# What the HTH HARE-type domain-containing protein of Mycoplasmopsis asks of a nanobody

The target is the HTH HARE-type domain-containing protein from Mycoplasmopsis, possibly one domain of it: MKESGGCMKTMLSIALEYISEKSKDGKNIKFNDIFKEIKANLNDKWVAEAENKNLDFKDLETNKKGELYRLLTVDSRFVHKGNNEWTIRNGFEINK

The starting nanobody, numbered sequentially along the chain: EVQLVESGGGLVQAGGSLRLSCVASGIIFILHVLAWYRQPPGNERDWVATIFGDNLQYADSVKGRFTVSRDNAKNTLYLQMNSLEPEDTATYYCWDVLKDIWGQGTLVTVSS

Predicted starting complex, target first:
Amino acid sequence: MKESGGCMKTMLSIALEYISEKSKDGKNIKFNDIFKEIKANLNDKWVAEAENKNLDFKDLETNKKGELYRLLTVDSRFVHKGNNEWTIRNGFEINK
Amino acid sequence: EVQLVESGGGLVQAGGSLRLSCVASGIIFILHVLAWYRQPPGNERDWVATIFGDNLQYADSVKGRFTVSRDNAKNTLYLQMNSLEPEDTATYYCWDVLKDIWGQGTLVTVSS
Repeated sequence: MKESGGCMKTMLSIALEYISEKSKDGKNIKFNDIFKEIKANLNDKWVAEAENKNLDFKDLETNKKGELYRLLTVDSRFVHKGNNEWTIRNGFEINK
Repeated sequence: EVQLVESGGGLVQAGGSLRLSCVASGIIFILHVLAWYRQPPGNERDWVATIFGDNLQYADSVKGRFTVSRDNAKNTLYLQMNSLEPEDTATYYCWDVLKDIWGQGTLVTVSS
């Protein structure tokens, strides 16, 4: 039985935490900076995925950027401020 | 590799309309994030609009006047520009956000 709740880092959880922290002073956050933070957390998993699936890593990375963009557009906690810069809608909490 | 080519620019009177095209090769459009930017003479590039799947986003300065659409079968992104103003004069670029690849641009001149 798993005892931990919310310990697992996902693309969504990393994005929520990073954008929430970096936007505290009113700054909007560049998409590529959000992606860089996610990659820093998940890169080892992505390298293993690319090797296991015999995929070019650059193509896999492009697909992961697409996944991030999709998450930012469908989740109501994120707000696009133009020029591919993003923030968190006021009043939302980070889980845990 | 991915290539983007814009066309459809030209000279138009204020109040007029133009439709720009951006033809892409090397991508499957529905899987990519595509954007229009414009660069007024002597200025930096400004964001105009972004399309991703059914998600459409527009700069405030063009809302209600410009419409982004795409034809996935032709790998072509469109920008329909209506009610053009002299301030819309710029070189218009399409951009693949995920690949960070730009087209070479098409010039739009709106005369008063």

Every structure here is modelled and every outcome is computed from such a model; nothing has been confirmed by experiment.

## CDR3 against T62, K65 and G66

Q: In CDR3, what happens to a candidate with L to Y at position 98 and K to N at position 99?

A: It scores far below the baseline, so the starting design stays in place. There, L98 rests against the target's K65 and G66, while K99 touches its T62. With both edits in, the model no longer settles on a trustworthy arrangement, so no new contacts can be read. Y is bulkier and more polar than L, and N is shorter than K and uncharged. Either change might disturb this patch, and the pair doesn't show which one matters.

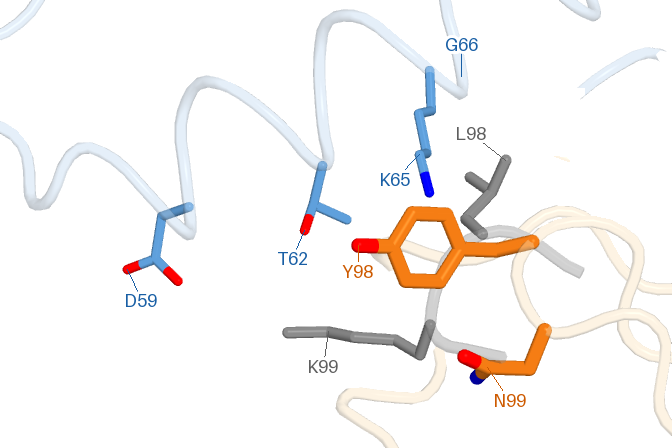
L98Y and K99N, with the old side chains in gray, the new ones in orange and the target's D59, T62, K65 and G66 in blue. Here and below, any dashes link polar atoms that lie close in one sampled model; the text goes by what most predictions agree on, which may be fewer bonds.

Q: What if F becomes T at position 52 in CDR2, together with L to I at position 98 in CDR3?

A: This candidate is predicted to bind far worse, and the baseline is unchanged. Before the edits, F52 lies against the target's Y69 and R70, and L98 against K65 and G66. Afterward the predicted pose is unreliable. T is small and partly polar, so it probably offers Y69 much less surface than an aromatic ring does. I98 keeps the greasy character of L in a different shape, and its share of the loss can't be separated out.

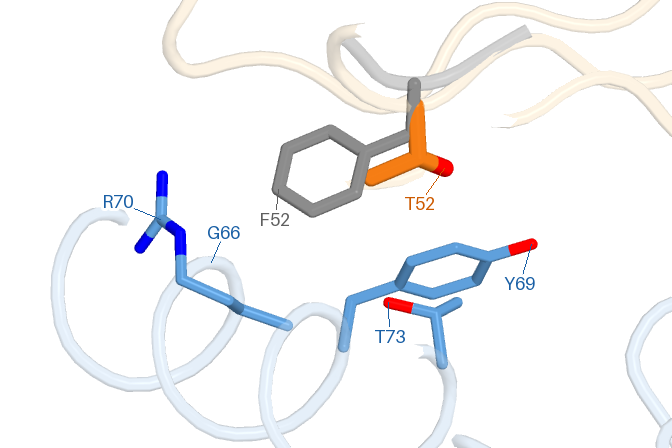
F52T, laid onto the earlier design's pose, with the target's G66, Y69, R70 and T73.

## CDR2 against Y69 and R70

Q: How does the baseline respond to F to V at position 52 alone?

A: The modelled interface holds level, with no clear gain or loss, and the edit is not carried forward. V52 still meets the target's Y69, but exchanges R70 for T73. Around it, the binder's W47 gains a backbone H-bond to the target's N83, T50 now contacts Y69, and W95 reaches N84, while Y37 gives up its H-bond to N83. V is smaller than F but still nonpolar, which may be why Y69 tolerates it. The new contacts nearby may make up for what is lost.

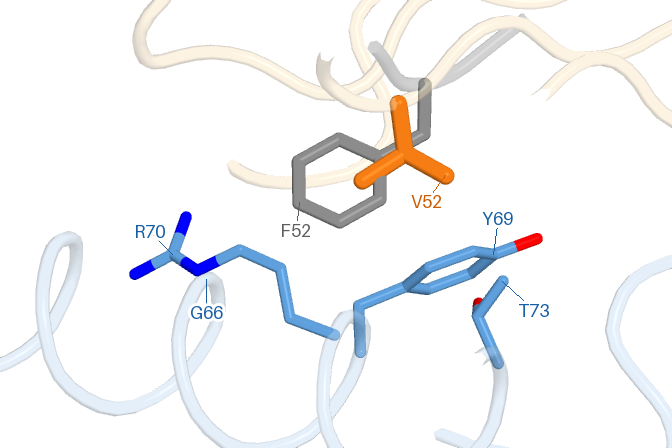
F52V beside the target's G66, Y69, R70 and T73.

Q: Does a pair of longer aliphatic side chains suit CDR2, with T to L at position 50 and F to M at position 52?

A: The predicted effect is strongly negative, and the baseline stands. T50 had only a marginal contact with the target's Y69, whereas F52 was firmly placed on Y69 and R70. The edited version gives no dependable pose. M is nonpolar but flexible and lacks a ring, so it may be a poor stand-in for F. L50 also adds bulk where there was little contact, and the two effects can't be told apart.

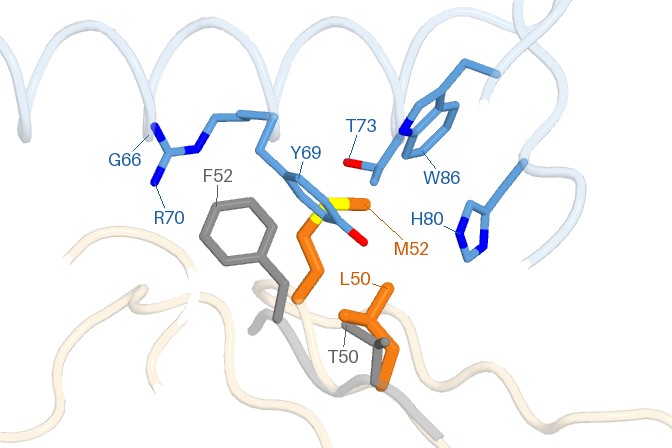
F52M and T50L, laid onto the earlier design's pose, with the target's G66, Y69, R70, T73, H80 and W86.

## The strand residue H80 and the loop residue N84

Q: At the far end of CDR2, what does Q to D at position 57 do?

A: This candidate is predicted to bind better than the baseline and replaces it. The contacts look the same on paper: Q57 had an H-bond to the target's H80 and packed against it, and D57 does both as well. What changes is charge. D is negative, and histidine can carry a positive charge, so a more favorable electrostatic match is a reasonable inference, though the contacts alone don't prove it.

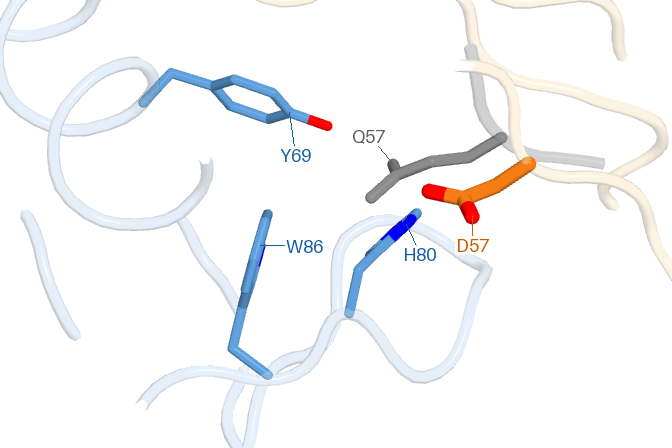
Q57D near the target's Y69, H80 and W86.

Q: In CDR3, is there room for a larger side chain, with V to L at position 97?

A: The score barely moves, so D57 remains the only change in the baseline. V97 hardly reached the target's N84. L97 contacts N84 along with F31 and Y69, and its neighbor L98 picks up T62. The extra nonpolar surface plausibly explains the added contacts, yet they bring no predicted improvement. More contacts don't always mean a better score.

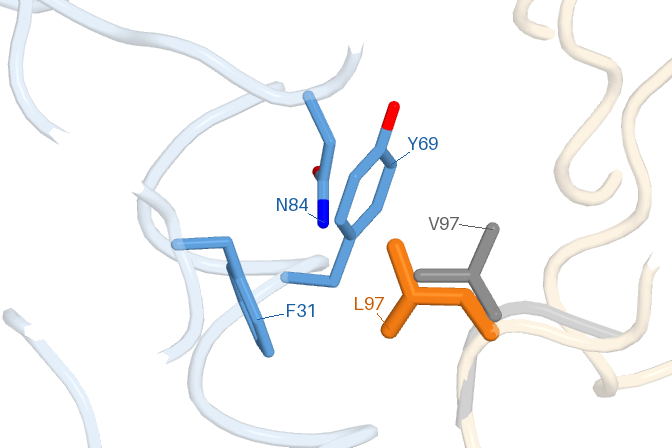
V97L with the target's F31, Y69 and N84.

## Side chains around Y69

Q: What follows from V to M at position 33 in CDR1 and T to Y at position 50 in CDR2?

A: The candidate falls far below the baseline and is set aside. V33 packs against the target's Y69, and T50 sits at the edge of contact with Y69 and H80. Once both are enlarged, the model can't place the binder with confidence. Two bigger side chains close to the same tyrosine may crowd it, but this pair can't say whether M33, Y50 or the combination is at fault.

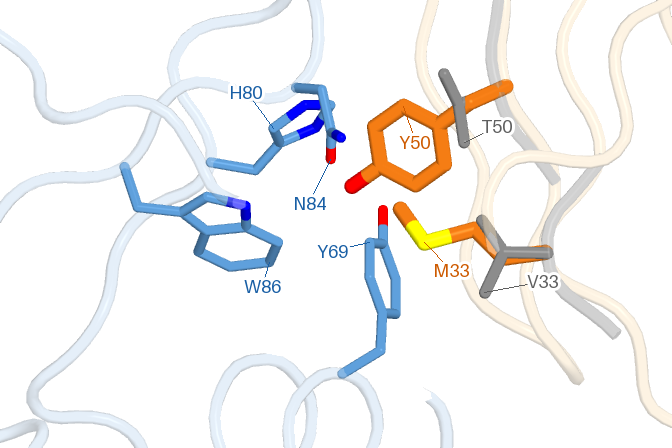
T50Y and V33M, laid onto the earlier design's pose, with the target's Y69, H80, N84 and W86.

Q: Can a larger aromatic serve in CDR2, with F to W at position 52, alongside W to H at position 95 in CDR3?

A: The modelled interface deteriorates, though it keeps a readable pose, and the baseline is retained. F52 touched the target's Y69, R70 and T73; W52 keeps Y69 and T73 but loses R70. The binder's N55 also lets go of T73. W95 had a faint contact with N84, and H95 has no lasting one, while V97 gains F31. The greater size of W may fit less neatly here, but the H at 95 could share the blame.

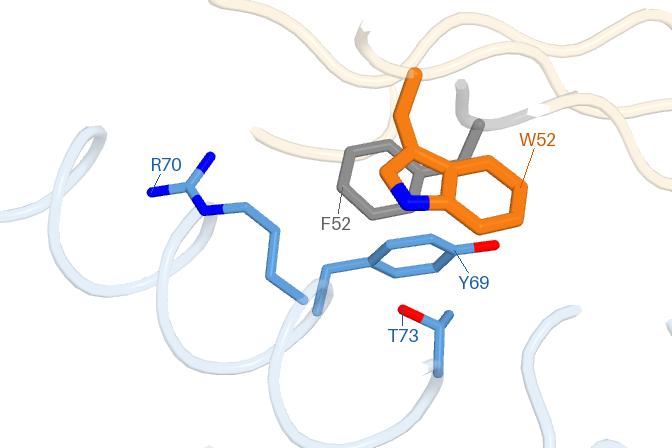
F52W with the target's Y69, R70 and T73.

## CDR2 and CDR3 together

Q: What do two new positive charges do, with N to K at position 55 in CDR2 and L to K at position 98 in CDR3?

A: The candidate scores about level with the baseline and is not adopted. The binder also sits differently on the target, so contacts can't be compared one for one. N55 had packed on the target's T73. K55 instead forms a salt bridge with the target's E67, but lies near R70, which carries the same charge. K98 leaves K65 and G66 for Y69. Attraction to E67 may be offset by repulsion from R70, an inference the shifted pose makes less certain.

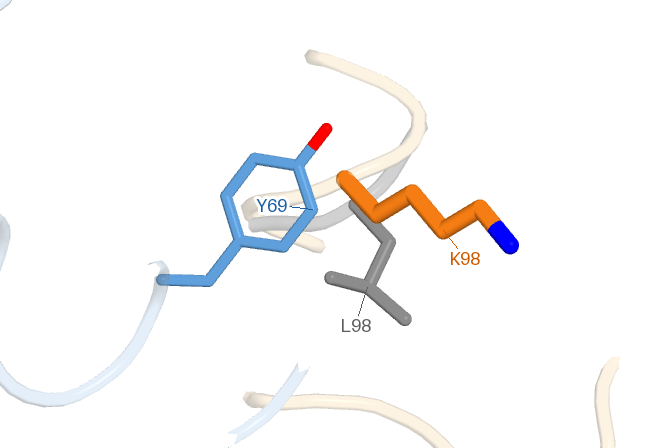
L98K with the target's Y69, the old binder laid onto the new pose.

Q: What happens when F becomes I at position 52 and D becomes E at position 57, both in CDR2?

A: It is predicted to bind far more weakly, leaving the baseline as it was. F52 had been in contact with the target's Y69, R70 and T73, and D57 with H80, through packing and an H-bond. None of this can be traced afterward, because the pose is no longer reliable. I52 gives up the aromatic ring, while E57 keeps the negative charge on a longer side chain. On this evidence alone, neither can be singled out.

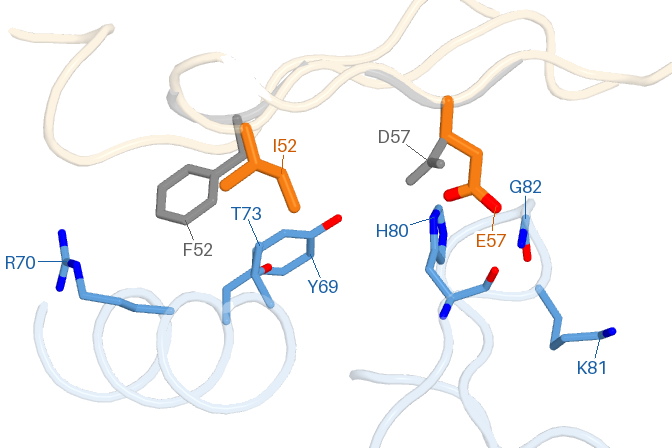
F52I and D57E, laid onto the earlier design's pose, with the target's Y69, R70, T73, H80, K81 and G82.

Q: What if position 57 goes back from D to Q while L becomes A at position 98?

A: The predicted effect is negative and large, so the baseline keeps both D57 and L98. D57 had held the target's H80, and L98 had covered K65 and G66; now no arrangement can be trusted. One comparison helps. With Q57 and L98 together, the starting design had a usable pose, so the collapse probably owes much to A98. Its tiny side chain leaves little nonpolar surface to cover K65 and G66.

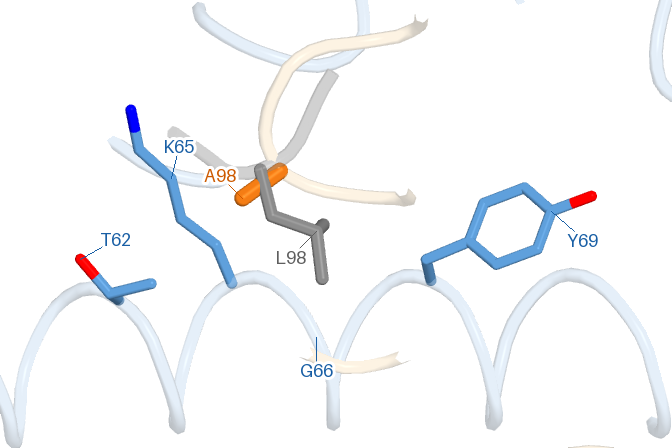
L98A with the target's T62, K65, G66 and Y69.

Q: Do two aromatic side chains work together, with F to W at position 52 and L to Y at position 98?

A: The candidate lands far below the baseline, which is kept. F52's contacts with the target's Y69, R70 and T73 and L98's with K65 and G66 give way to a pose too uncertain to interpret. W at 52 came with a loss before, but with a readable pose, and Y at 98 has now appeared in two collapsed candidates. That hints at Y98 as a problem, since its polar hydroxyl and extra size may suit the L98 site poorly. Both times, however, it had a partner.

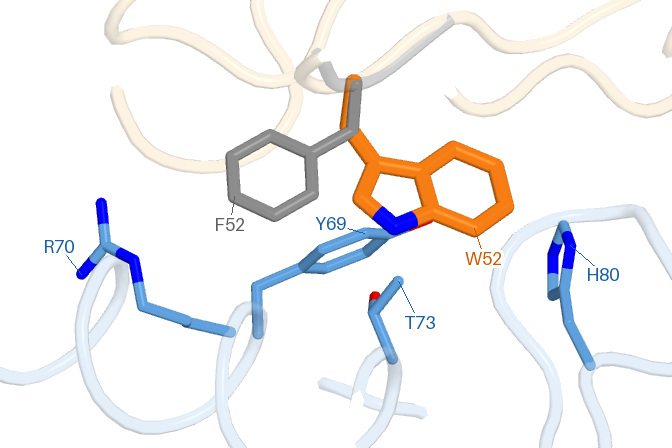
F52W, laid onto the earlier design's pose, with the target's Y69, R70, T73 and H80.

Q: What does F to I at position 52 do with nothing else changed?

A: It is predicted to bind far worse by itself, and F52 stays in the baseline. The ring that met the target's Y69, R70 and T73 is gone, and the model offers no dependable replacement. So I52 is enough to account for the earlier failure alongside E57, which leaves E57 unjudged. Losing aromatic surface against Y69 is a likely factor. The smaller V was tolerated in the starting design, though, so the lack of a ring can't be the whole story, and the contacts don't explain the difference.

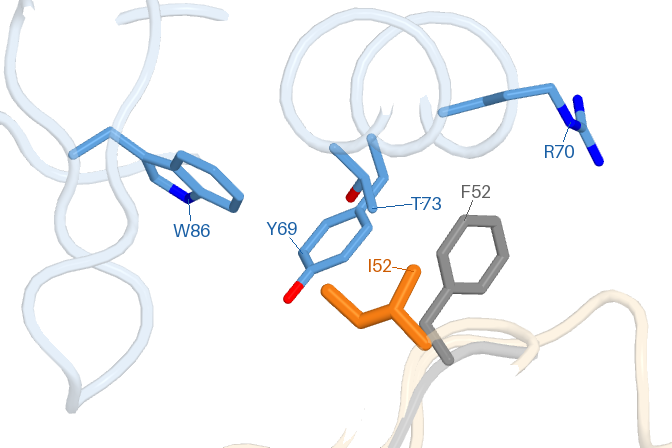
F52I, laid onto the earlier design's pose, with the target's Y69, R70, T73 and W86.

## Positions 29 and 56, then the CDR3 loop

Q: What can F to I at position 29 in CDR1 and L to I at position 56 in CDR2 change?

A: The modelled interface improves, and both edits join D57 in a new baseline. Neither position has a steady contact with the target, before or after. The one recorded gain is elsewhere: the binder's V97 now packs on the target's F31. An indirect effect through the binder's own loops is possible, but the contacts don't establish it, and the two edits can't be ranked against each other.

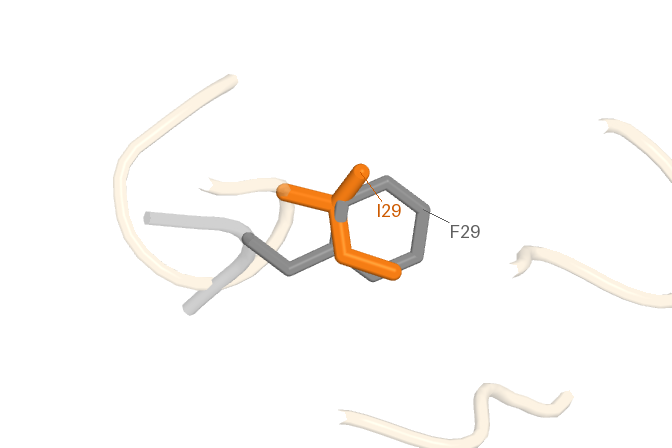
F29I, with no target residue close enough to be drawn.

Q: In CDR3, how does the baseline take W to T at position 95 and V to L at position 97?

A: It scores above the baseline and takes its place. W95 had packed on the target's N84; T95 has no steady contact, and L97 takes over N84, leaving F31. Nearby, L98 gains T62 and a backbone H-bond to K65, and Y37 packs on N83. There are costs too: D57 keeps its H-bond to H80 but not the packing, and K99 loses a salt bridge with D59. The smaller T may give the longer L room. V to L made little difference alone on an earlier baseline, so the gain may depend on T95, the pairing or the changed background.

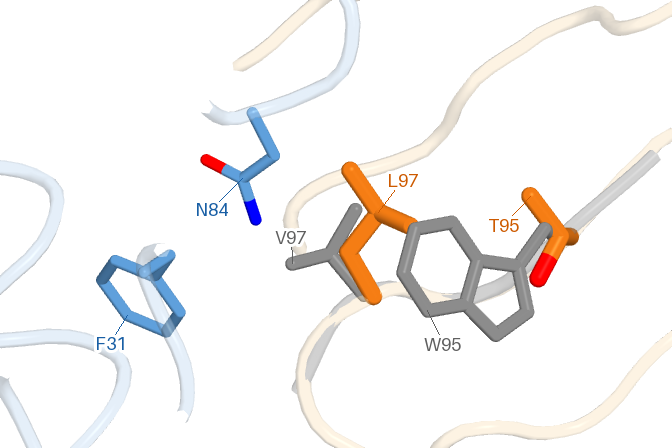
V97L and W95T with the target's F31 and N84.

Q: Can nonpolar replacements serve at both main contacts, with F to M at position 52 and L to I at position 98?

A: They score far below the baseline, so neither is kept. This time the pose is readable, and much of the packing survives: M52 touches the target's Y69, R70 and T73, and I98 touches F31, T62, K65 and G66. What disappears is the backbone H-bond from position 98 to K65, the packing of Y37 on N83, and the H-bond between D100 and the target's N32. Losing those polar contacts may contribute, but the size of the drop isn't fully explained, and the edits remain entangled.

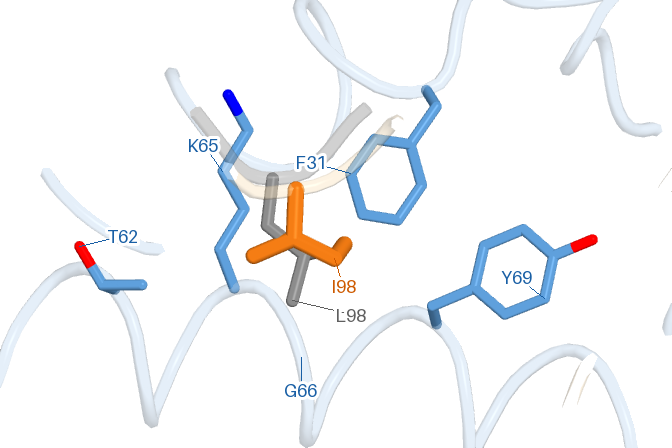
L98I with the target's F31, T62, K65, G66 and Y69.

## The resulting design

The best candidate is therefore the one carrying Q57D, F29I, L56I, W95T and V97L. It is predicted to bind far better than the starting design, with a confidently modelled interface.

The final sequence: EVQLVESGGGLVQAGGSLRLSCVASGIIIILHVLAWYRQPPGNERDWVATIFGDNIDYADSVKGRFTVSRDNAKNTLYLQMNSLEPEDTATYYCTDLLKDIWGQGTLVTVSS

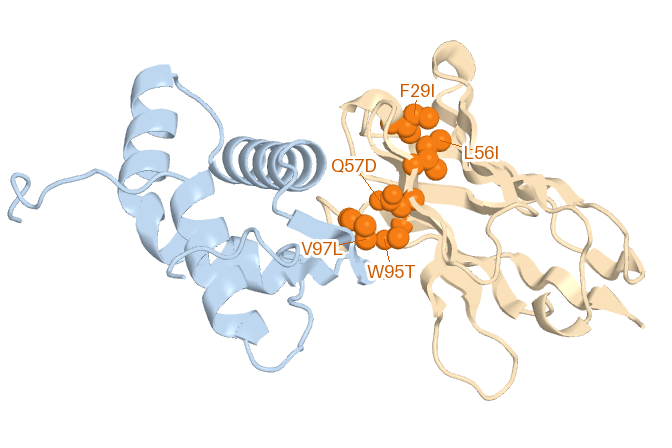
The whole final complex, with the target in pale blue, the binder in pale orange and the side chains that differ from the start as orange spheres.

## What this target wants from a binder

The predictions favor a nonpolar center with polar contacts around it. At position 52, F is the side chain to keep, set against the target's Y69 and R70. I is strongly unfavorable there on its own, V is neutral in the starting design, and T, M and W appear only in losing pairs.

At position 98, L suits the patch formed by T62, K65 and G66. Y, I and A all accompany large predicted losses, though never as lone edits, and K holds level only with K55 and a different pose. V33 is also best left against Y69, and T50 left small, since larger side chains there appear only in failed pairs.

Near H80, an acidic side chain at position 57 is favored: D beats Q in a clean comparison, while E has no fair test. In CDR3, T95 with L97 is favored as a pair. I29 and I56 are also favored together, for reasons the contacts leave open.

Some contacts were never tested by edits but recur in the final model: Y37 with N83, W47 with H80, G82 and N83, and D100 with N32 and K65, the last through a salt bridge. Keeping them is the cautious choice. The main thing to avoid is altering positions 52 and 98 together, since every such pair is predicted to do far worse.